Side-chain replacements in a minibinder against ribosomal protein uS8c

The target is uS8c, a protein of the small ribosomal subunit from Ostreococcus tauri. The site spans loops and neighbouring helix and strand residues, and it faces the second and third helices of an 87-residue minibinder.

Target sequence: MVNDTISDMLTRLRNAYLADKEQTSLKATRVVKDIAQVLVQEGFLGPIEQEENGFFTVNLKRGVKQFERVSTPGVRVYANHKQLQPVLNGMGVAVISTSQGIMTDRKARALGIGGEVLCKIW

Starting binder sequence: SPNGGDPATNAKLLEIADRFIAVAAEEASALMLERLRRLRRDFEAGEISAAQLIEYGEMIYLQFKDELSPSVRRRMEALLEEMKRAA

Structure prediction before any mutation:
């Protein structure tokens, strides 16, 4: 499936953060765009800017400590809404792939649905 | 894990946190304010330590500070330093 797409996204973000960059480019796949949009809505990324040549630019926010890959092609991780616990007392977010789309742990819990836990940011 | 400090220190930290939120409220987005208010409630309820209050408060500030004017930023930074001294 896309065993390197989400990992590639997180590696690009992690490397840009470690290099103290103001922005980075991410591959413009549907999954990467959906995850990025969630992170923008939650204040972990700045605005998404122009898409060119299969990539888009995202502005970075300070104060983010970690980008953790959870579910991988080799070891899938699923959770129902009761198993979803706040990340870092709610200071972070888990990004969940559900039947209704990619969303935060908080939104998935509020809707009473679960899914595949893609990554955690805090 | 420590109890989170003595009651006098905790009361002082809550007072500083309230001033921090008030300054933020002059310009901050609803998202930033929600995060700060939740953090303050968690500390008051004893669910996080004084060290966590300060660390997480700084994380929220850094995450959202570009939305704030230099004047508000300077005032909030001064309050973060006041929290560190009080703890």
């Amino acid at each position: 499936m896309v065993n390197d797409t989400i990992s590639d996204m997180l590696t690009r973000l992690r490397n840009a953060y470690l290099a103290d960059k103001e922005q980075t480019s991410l591959k413009a796949t549907r999954v990467v765009k959906d995850i990025a949009q969630v992170l923008v809505q939650e204040g972990f990324l700045g605005p998404i800017e122009q898409e060119e040549n299969g990539f888009f630019t995202v502005n970075l926010k300070r104060g983010v400590k970690q980008f953790e890959r959870v579910s991988t092609p080799g070891v899938r991780v699923y959770a129902n809404h009761k198993q979803l616990q706040p990340v870092l007392n709610g200071m972070g977010v888990a990004v969940i792939s559900t039947s209704q789309g990619i969303m935060t742990d908080r939104k998935a819990r509020a809707l009473g649905i679960g899914g595949e836990v893609l990554c955690k940011i805090w | 894990s420590p109890n989170g400090g003595d009651p006098a220190t905790n009361a002082k930290l809550l007072e500083i946190a309230d001033r921090f939120i008030a300054v933020a409220a002059e310009e901050a987005s609803a998202l930033m304010l929600e995060r700060l208010r939740r953090l303050r409630r968690d500390f008051e309820a004893g669910e996080i330590s004084a060290a966590q209050l300060i660390e997480y408060g700084e994380m929220i500030y850094l995450q959202f500070k570009d939305e704030l004017s230099p004047s508000v930023r300077r005032r909030m930074e001064a309050l973060l330093e006041e929290m560190k001294r009080a703890a």

On the target, the site comprises the loop residues Gly43, Phe44, Lys61 to Gly63 and Leu88 to Met91, the helical residues Gln41, Glu42 and Arg106, and the strand residues Val64, Lys65 and Trp122. All structures and binding outcomes described here are computed predictions, and none comes from an experiment. Each design is made from, and compared with, the best design so far, called the parent.

1. L31N is inferior to the starting design by the score and is set aside. Leu31, in the binder's second helix, rests against target Glu42, whereas the Asn31 design cannot be placed on the target with confidence. The shorter, polar amide probably fails to supply the nonpolar contact that leucine makes.

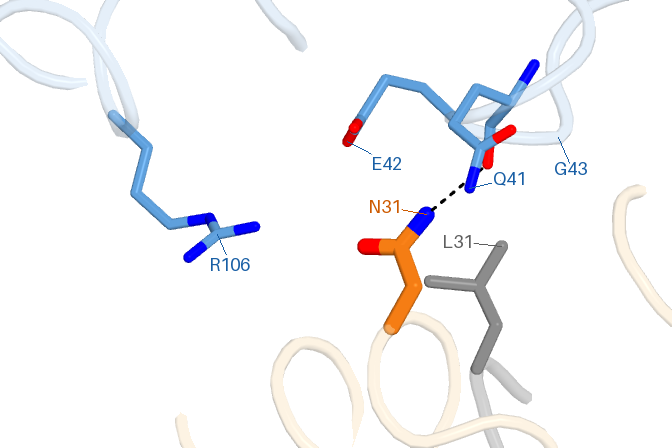
L31N near target Gln41, Glu42, Gly43 and Arg106, with the old side chain in gray, the new one in orange and target residues in blue. Each close-up shows one of several predicted models, with close polar atoms joined by dashes; a bond that most other predictions lack is treated as absent in the text.

2. K65E is expected to enhance affinity greatly, and this design becomes the parent. Binder Lys65, in the third helix, holds a positive charge close to target Arg62. Glutamate forms a salt bridge with that arginine, and the adjacent binder Asp66 gains one with target Lys61. Turning repulsion into attraction at this basic loop is the likely source of the gain.

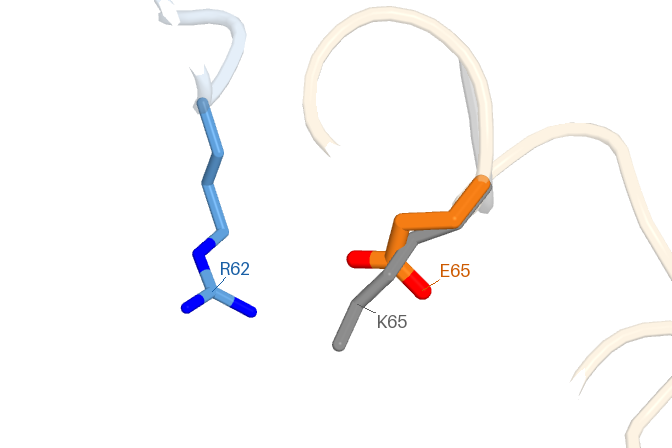
K65E beside target Arg62.

3. With L62F, the design underperforms in silico, so leucine stays. Binder Leu62, in the third helix, lies against target Arg62 and Gly63, while phenylalanine keeps only the Arg62 contact. Binder Arg38 also comes near the like charge of target Arg106. A flat, rigid ring appears to fit this loop less well than leucine does.

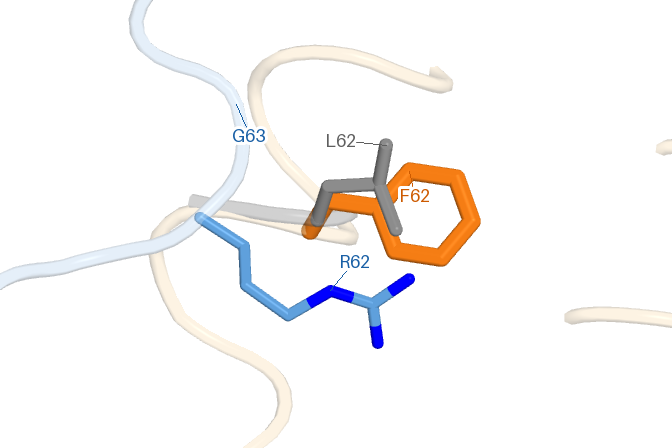
L62F with target Arg62 and Gly63.

4. I48R and I60G together are far inferior by the score, and neither is kept. In a binder loop, Arg48 preserves the contact of Ile48 with target Asn89 and adds a hydrogen bond to the backbone of target Leu88. In the third helix, Ile60 packs against target Met91, which glycine hardly reaches. Binder Tyr56 loses its contact with target Asn89, while binder Arg35 and Met59 gain contacts with target Met91 and Trp122, respectively. Glycine plausibly costs both nonpolar packing and helix stability, but the effects of the two replacements cannot be separated.

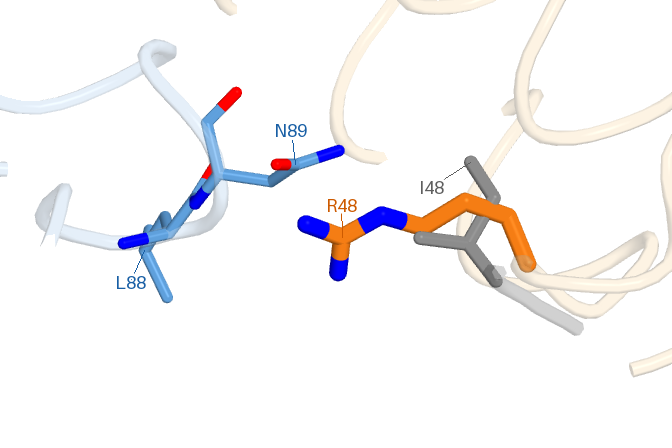
I48R with target Leu88 and Asn89.

5. M59D is expected to reduce affinity sharply and is dropped. Met59, in the binder's third helix, lies against target Lys65 and Leu88, and with aspartate no reliable binding mode emerges. Although an acid might seem a good partner for the lysine, the position appears to need a long nonpolar chain that can also reach the leucine.

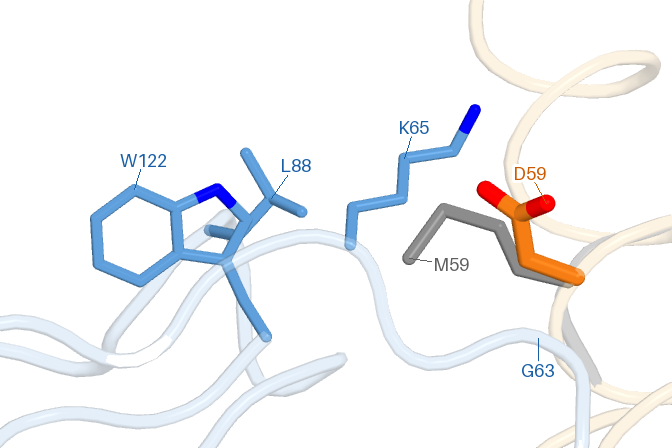
M59D, laid onto the parent's pose, with target Gly63, Lys65, Leu88 and Trp122.

6. R38Q leaves the score essentially unchanged, and the parent stands. Arg38, in the binder's second helix, only grazes target Pro86, Asn89 and Gly90, and glutamine makes no persistent contact. These glancing contacts seem to contribute little.

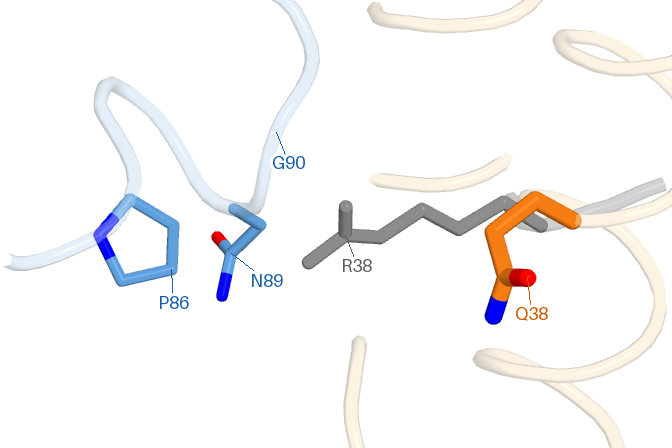
R38Q near target Pro86, Asn89 and Gly90.

7. The design combining E47N and Y56N underperforms severely in silico and is discarded. In the parent, the binder's loop residue Glu47 merely brushes target Asn89, whereas Tyr56 in the third helix sits against target Leu88, Asn89 and Met91. With both asparagines present, the binder's placement becomes uncertain. Loss of the broad aromatic surface is the likelier cause, although neither replacement is examined alone.

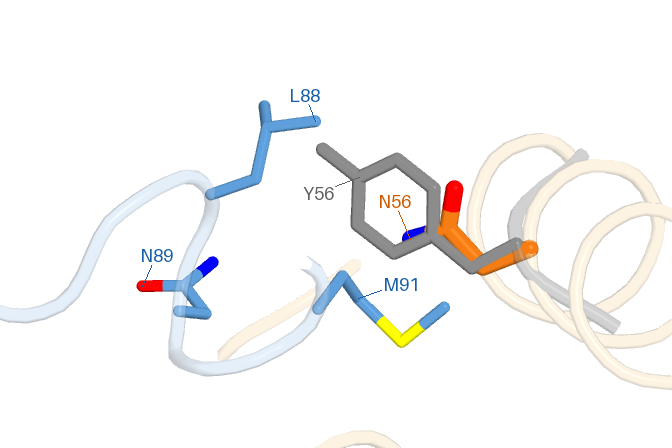
Y56N with target Leu88, Asn89 and Met91.

8. A30E is expected to leave affinity about the same and is not adopted. Neither alanine nor glutamate at this position in the binder's second helix touches the target consistently, which probably explains why the added charge is tolerated.

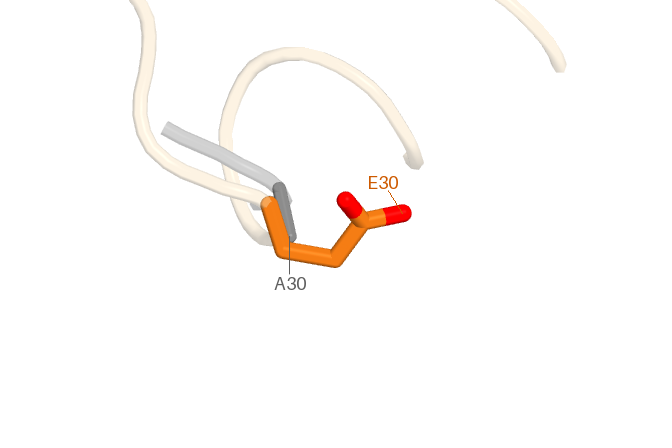
A30E, with no target residue near enough to be drawn.

9. E34G performs on a par with the parent in silico, and glutamate is retained. Glu34, in the binder's second helix, forms a salt bridge with target Arg106, while glycine has no stable contact. Binder Arg38 now lies near Arg106, and binder Gln63 gains a hydrogen bond to the backbone of target Glu42. The salt bridge may be worth little, or its loss may be offset by the new bond.

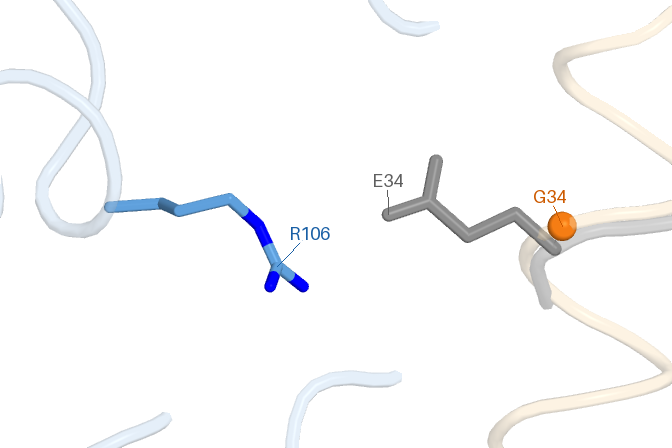
E34G beside target Arg106.

10. By the score, Q63Y is far inferior, and the parent is unchanged. Gln63, in the binder's third helix, packs against target Gly43 and Phe44, hydrogen-bonds to the Gly43 backbone, and bonds through its own backbone to target Lys61. The tyrosine design yields no dependable model of the complex. A rigid ring is probably less able than a flexible polar chain to meet the target's backbone groups here.

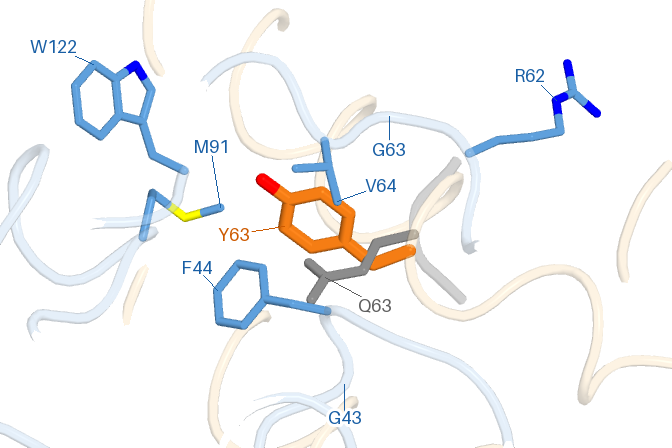
Q63Y among target Gly43, Phe44, Arg62, Gly63, Val64, Met91 and Trp122.

11. D42L outperforms the parent in silico and is carried forward with K65E. Asp42, in the binder's second helix, scarcely reaches target Asn89, whereas leucine packs against it. Binder Arg38 gains a contact with target Met91, although binder Tyr56 loses its packing against Asn89. Exchanging a short acid for a larger nonpolar side chain seems to improve the fit to this target loop.

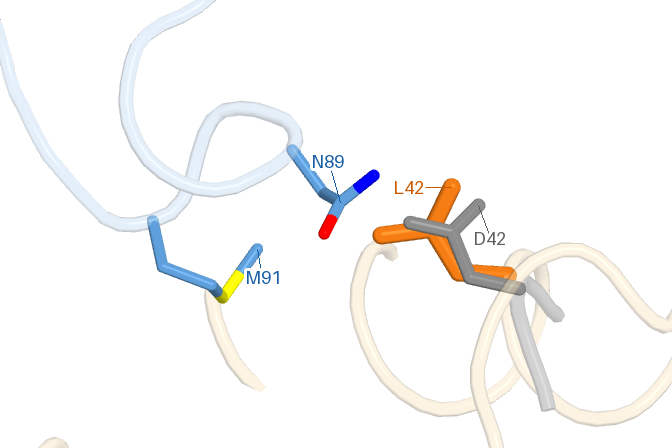
D42L with target Asn89 and Met91.

12. Q63Y, now made in the Leu42 parent, is again expected to reduce affinity greatly and is rejected. This time the complex can be modelled. Binder Tyr63 touches target Phe44, Gly63 and Val64 and keeps its backbone bond to target Lys61, but it lacks the hydrogen bonds of Gln63 to the backbones of target Gly43 and Arg62. Binder Glu55 also loses its salt bridge with target Lys65, and binder Met59 parts from target Leu88. The ring thus appears to be accommodated at the expense of contacts along the third helix.

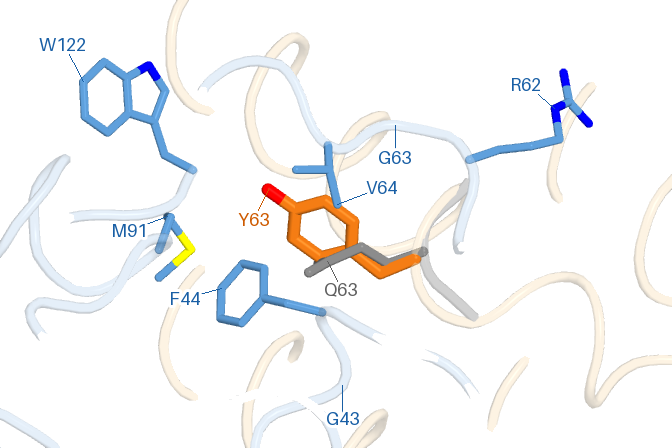
Q63Y with target Gly43, Phe44, Arg62, Gly63, Val64, Met91 and Trp122.

13. Pairing L39E with L62I gives a design that is much inferior by the score, and both replacements are dropped. In the parent, Leu39 of the second helix contacts target Met91, and Leu62 of the third contacts target Arg62 and Gly63. The new design has no well-defined position on the target. A carboxylate beside methionine may be unfavourable, and β-branched isoleucine may suit the helix or the target loop poorly, so either or both could be responsible.

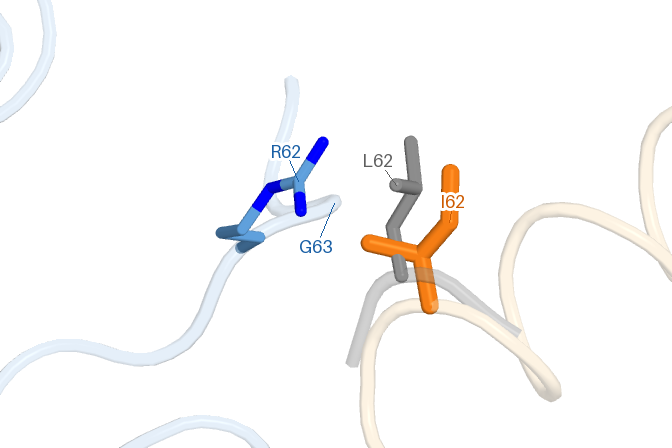
L62I with target Arg62 and Gly63.

14. D66W underperforms the parent in silico and is not kept. Asp66, in the binder's third helix, forms a salt bridge with target Lys61, whereas tryptophan only leans against that lysine. Binder Gln63 also loses its hydrogen bond to the backbone of target Gly43. Charge pairing seems to serve this basic loop better than added bulk.

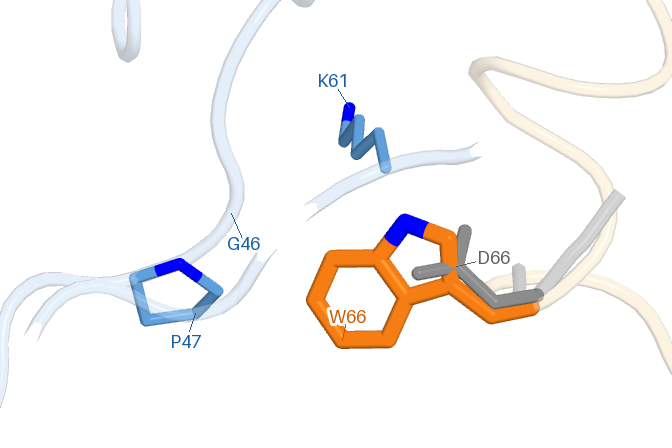
D66W near target Gly46, Pro47 and Lys61.

15. L39S and Q63R together are expected to enhance affinity, and both enter the parent. Binder Ser39 still touches target Met91, as Leu39 does. Binder Arg63 retains the Phe44 contact and the backbone bonds to Lys61 and Arg62 of the target. It packs against target Gly43 in place of hydrogen-bonding to it, and it adds hydrogen bonds to the backbones of target Gly63 and Met91. Elsewhere, binder Arg38 gains a contact with target Gly90, and binder Arg35 loses its bond to the backbone of target Glu42. The reach and hydrogen-bond donors of arginine offer a plausible explanation, but neither replacement is isolated.

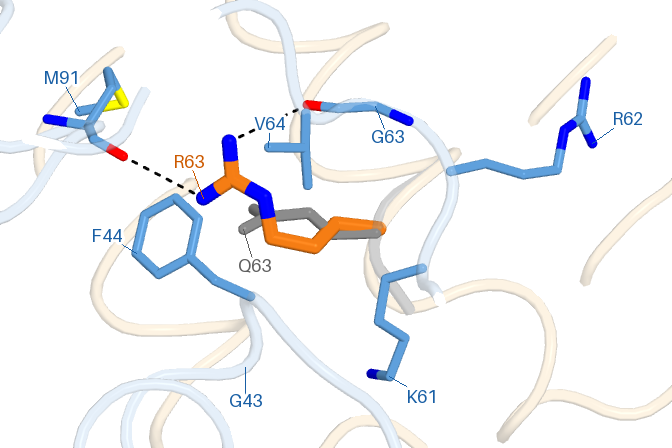
Q63R among target Gly43, Phe44, Lys61, Arg62, Gly63, Val64 and Met91.

16. F64H is roughly equivalent to the parent by the score, and phenylalanine remains. Phe64, in the binder's third helix, rests on target Gly43, while histidine makes no lasting contact. Binder Arg35 regains its bond to the backbone of target Glu42, and binder Arg35 and Arg38 no longer lie close to target Arg106. These shifts may compensate, or the ring's contact may simply be minor.

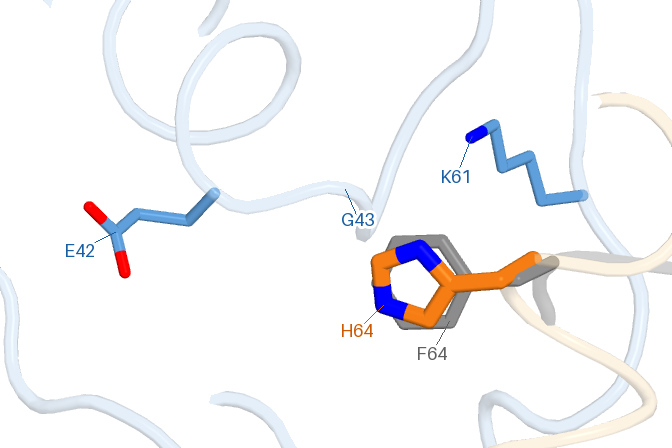
F64H near target Glu42, Gly43 and Lys61.

17. R35F makes no appreciable difference in silico and is not adopted. Arg35, in the binder's second helix, forms a salt bridge with target Glu42 but sits near the positive charge of target Arg106. Phenylalanine instead packs against target Phe44 and Met91. Binder Ile48 gains a contact with target Asn89, and binder Arg63 loses its bond to the backbone of target Gly63. New packing and relief of repulsion apparently balance the lost polar contacts.

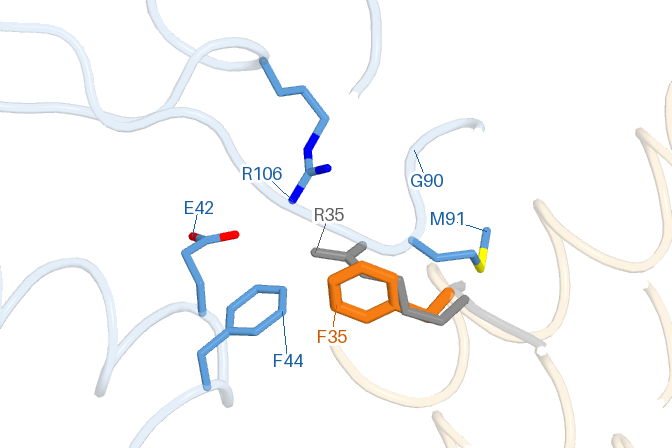
R35F with target Glu42, Phe44, Gly90, Met91 and Arg106.

The best design overall is design 15, which carries L39S, D42L, Q63R and K65E. It is far superior to the starting design by the score, and its interface is predicted with confidence.

Final binder sequence: SPNGGDPATNAKLLEIADRFIAVAAEEASALMLERLRRSRRLFEAGEISAAQLIEYGEMIYLRFEDELSPSVRRRMEALLEEMKRAA

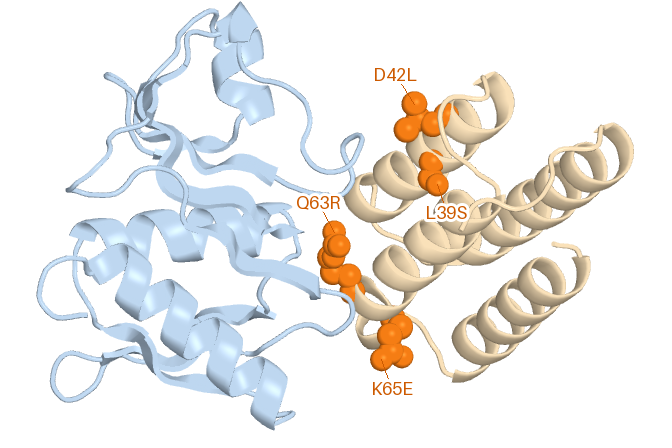
The whole final complex, with the target in pale blue, the binder in pale orange and the side chains changed by L39S, D42L, Q63R and K65E as orange spheres.

Against this target, the predictions favor acidic binder residues facing the loop that bears target Lys61 and Arg62. Glutamate at binder position 65 gives the clearest gain, and aspartate is preferred to tryptophan at position 66. At binder position 63, they favor a flexible hydrogen-bond donor that reaches the target backbone: glutamine serves, and arginine does better when accompanied by Ser39.

Nonpolar packing appears to carry much of the remaining interface. The models favor binder Leu31 against target Glu42, Leu42 against target Asn89, Met59 against target Lys65 and Leu88, and Leu62 against target Arg62 and Gly63. Binder Tyr56 and Ile60, both on target Met91, probably matter too, although that evidence comes from paired replacements. Binder positions 30, 34, 35, 38 and 64 each tolerate the replacement examined, even where a salt bridge is lost.

The predictions argue against a binder with lysine at position 65, tyrosine at 63, phenylalanine at 62, or a short polar or acidic side chain at 31, 42 or 59. With less certainty, they also argue against glutamate at 39, asparagine at 56, glycine at 60 and isoleucine at 62.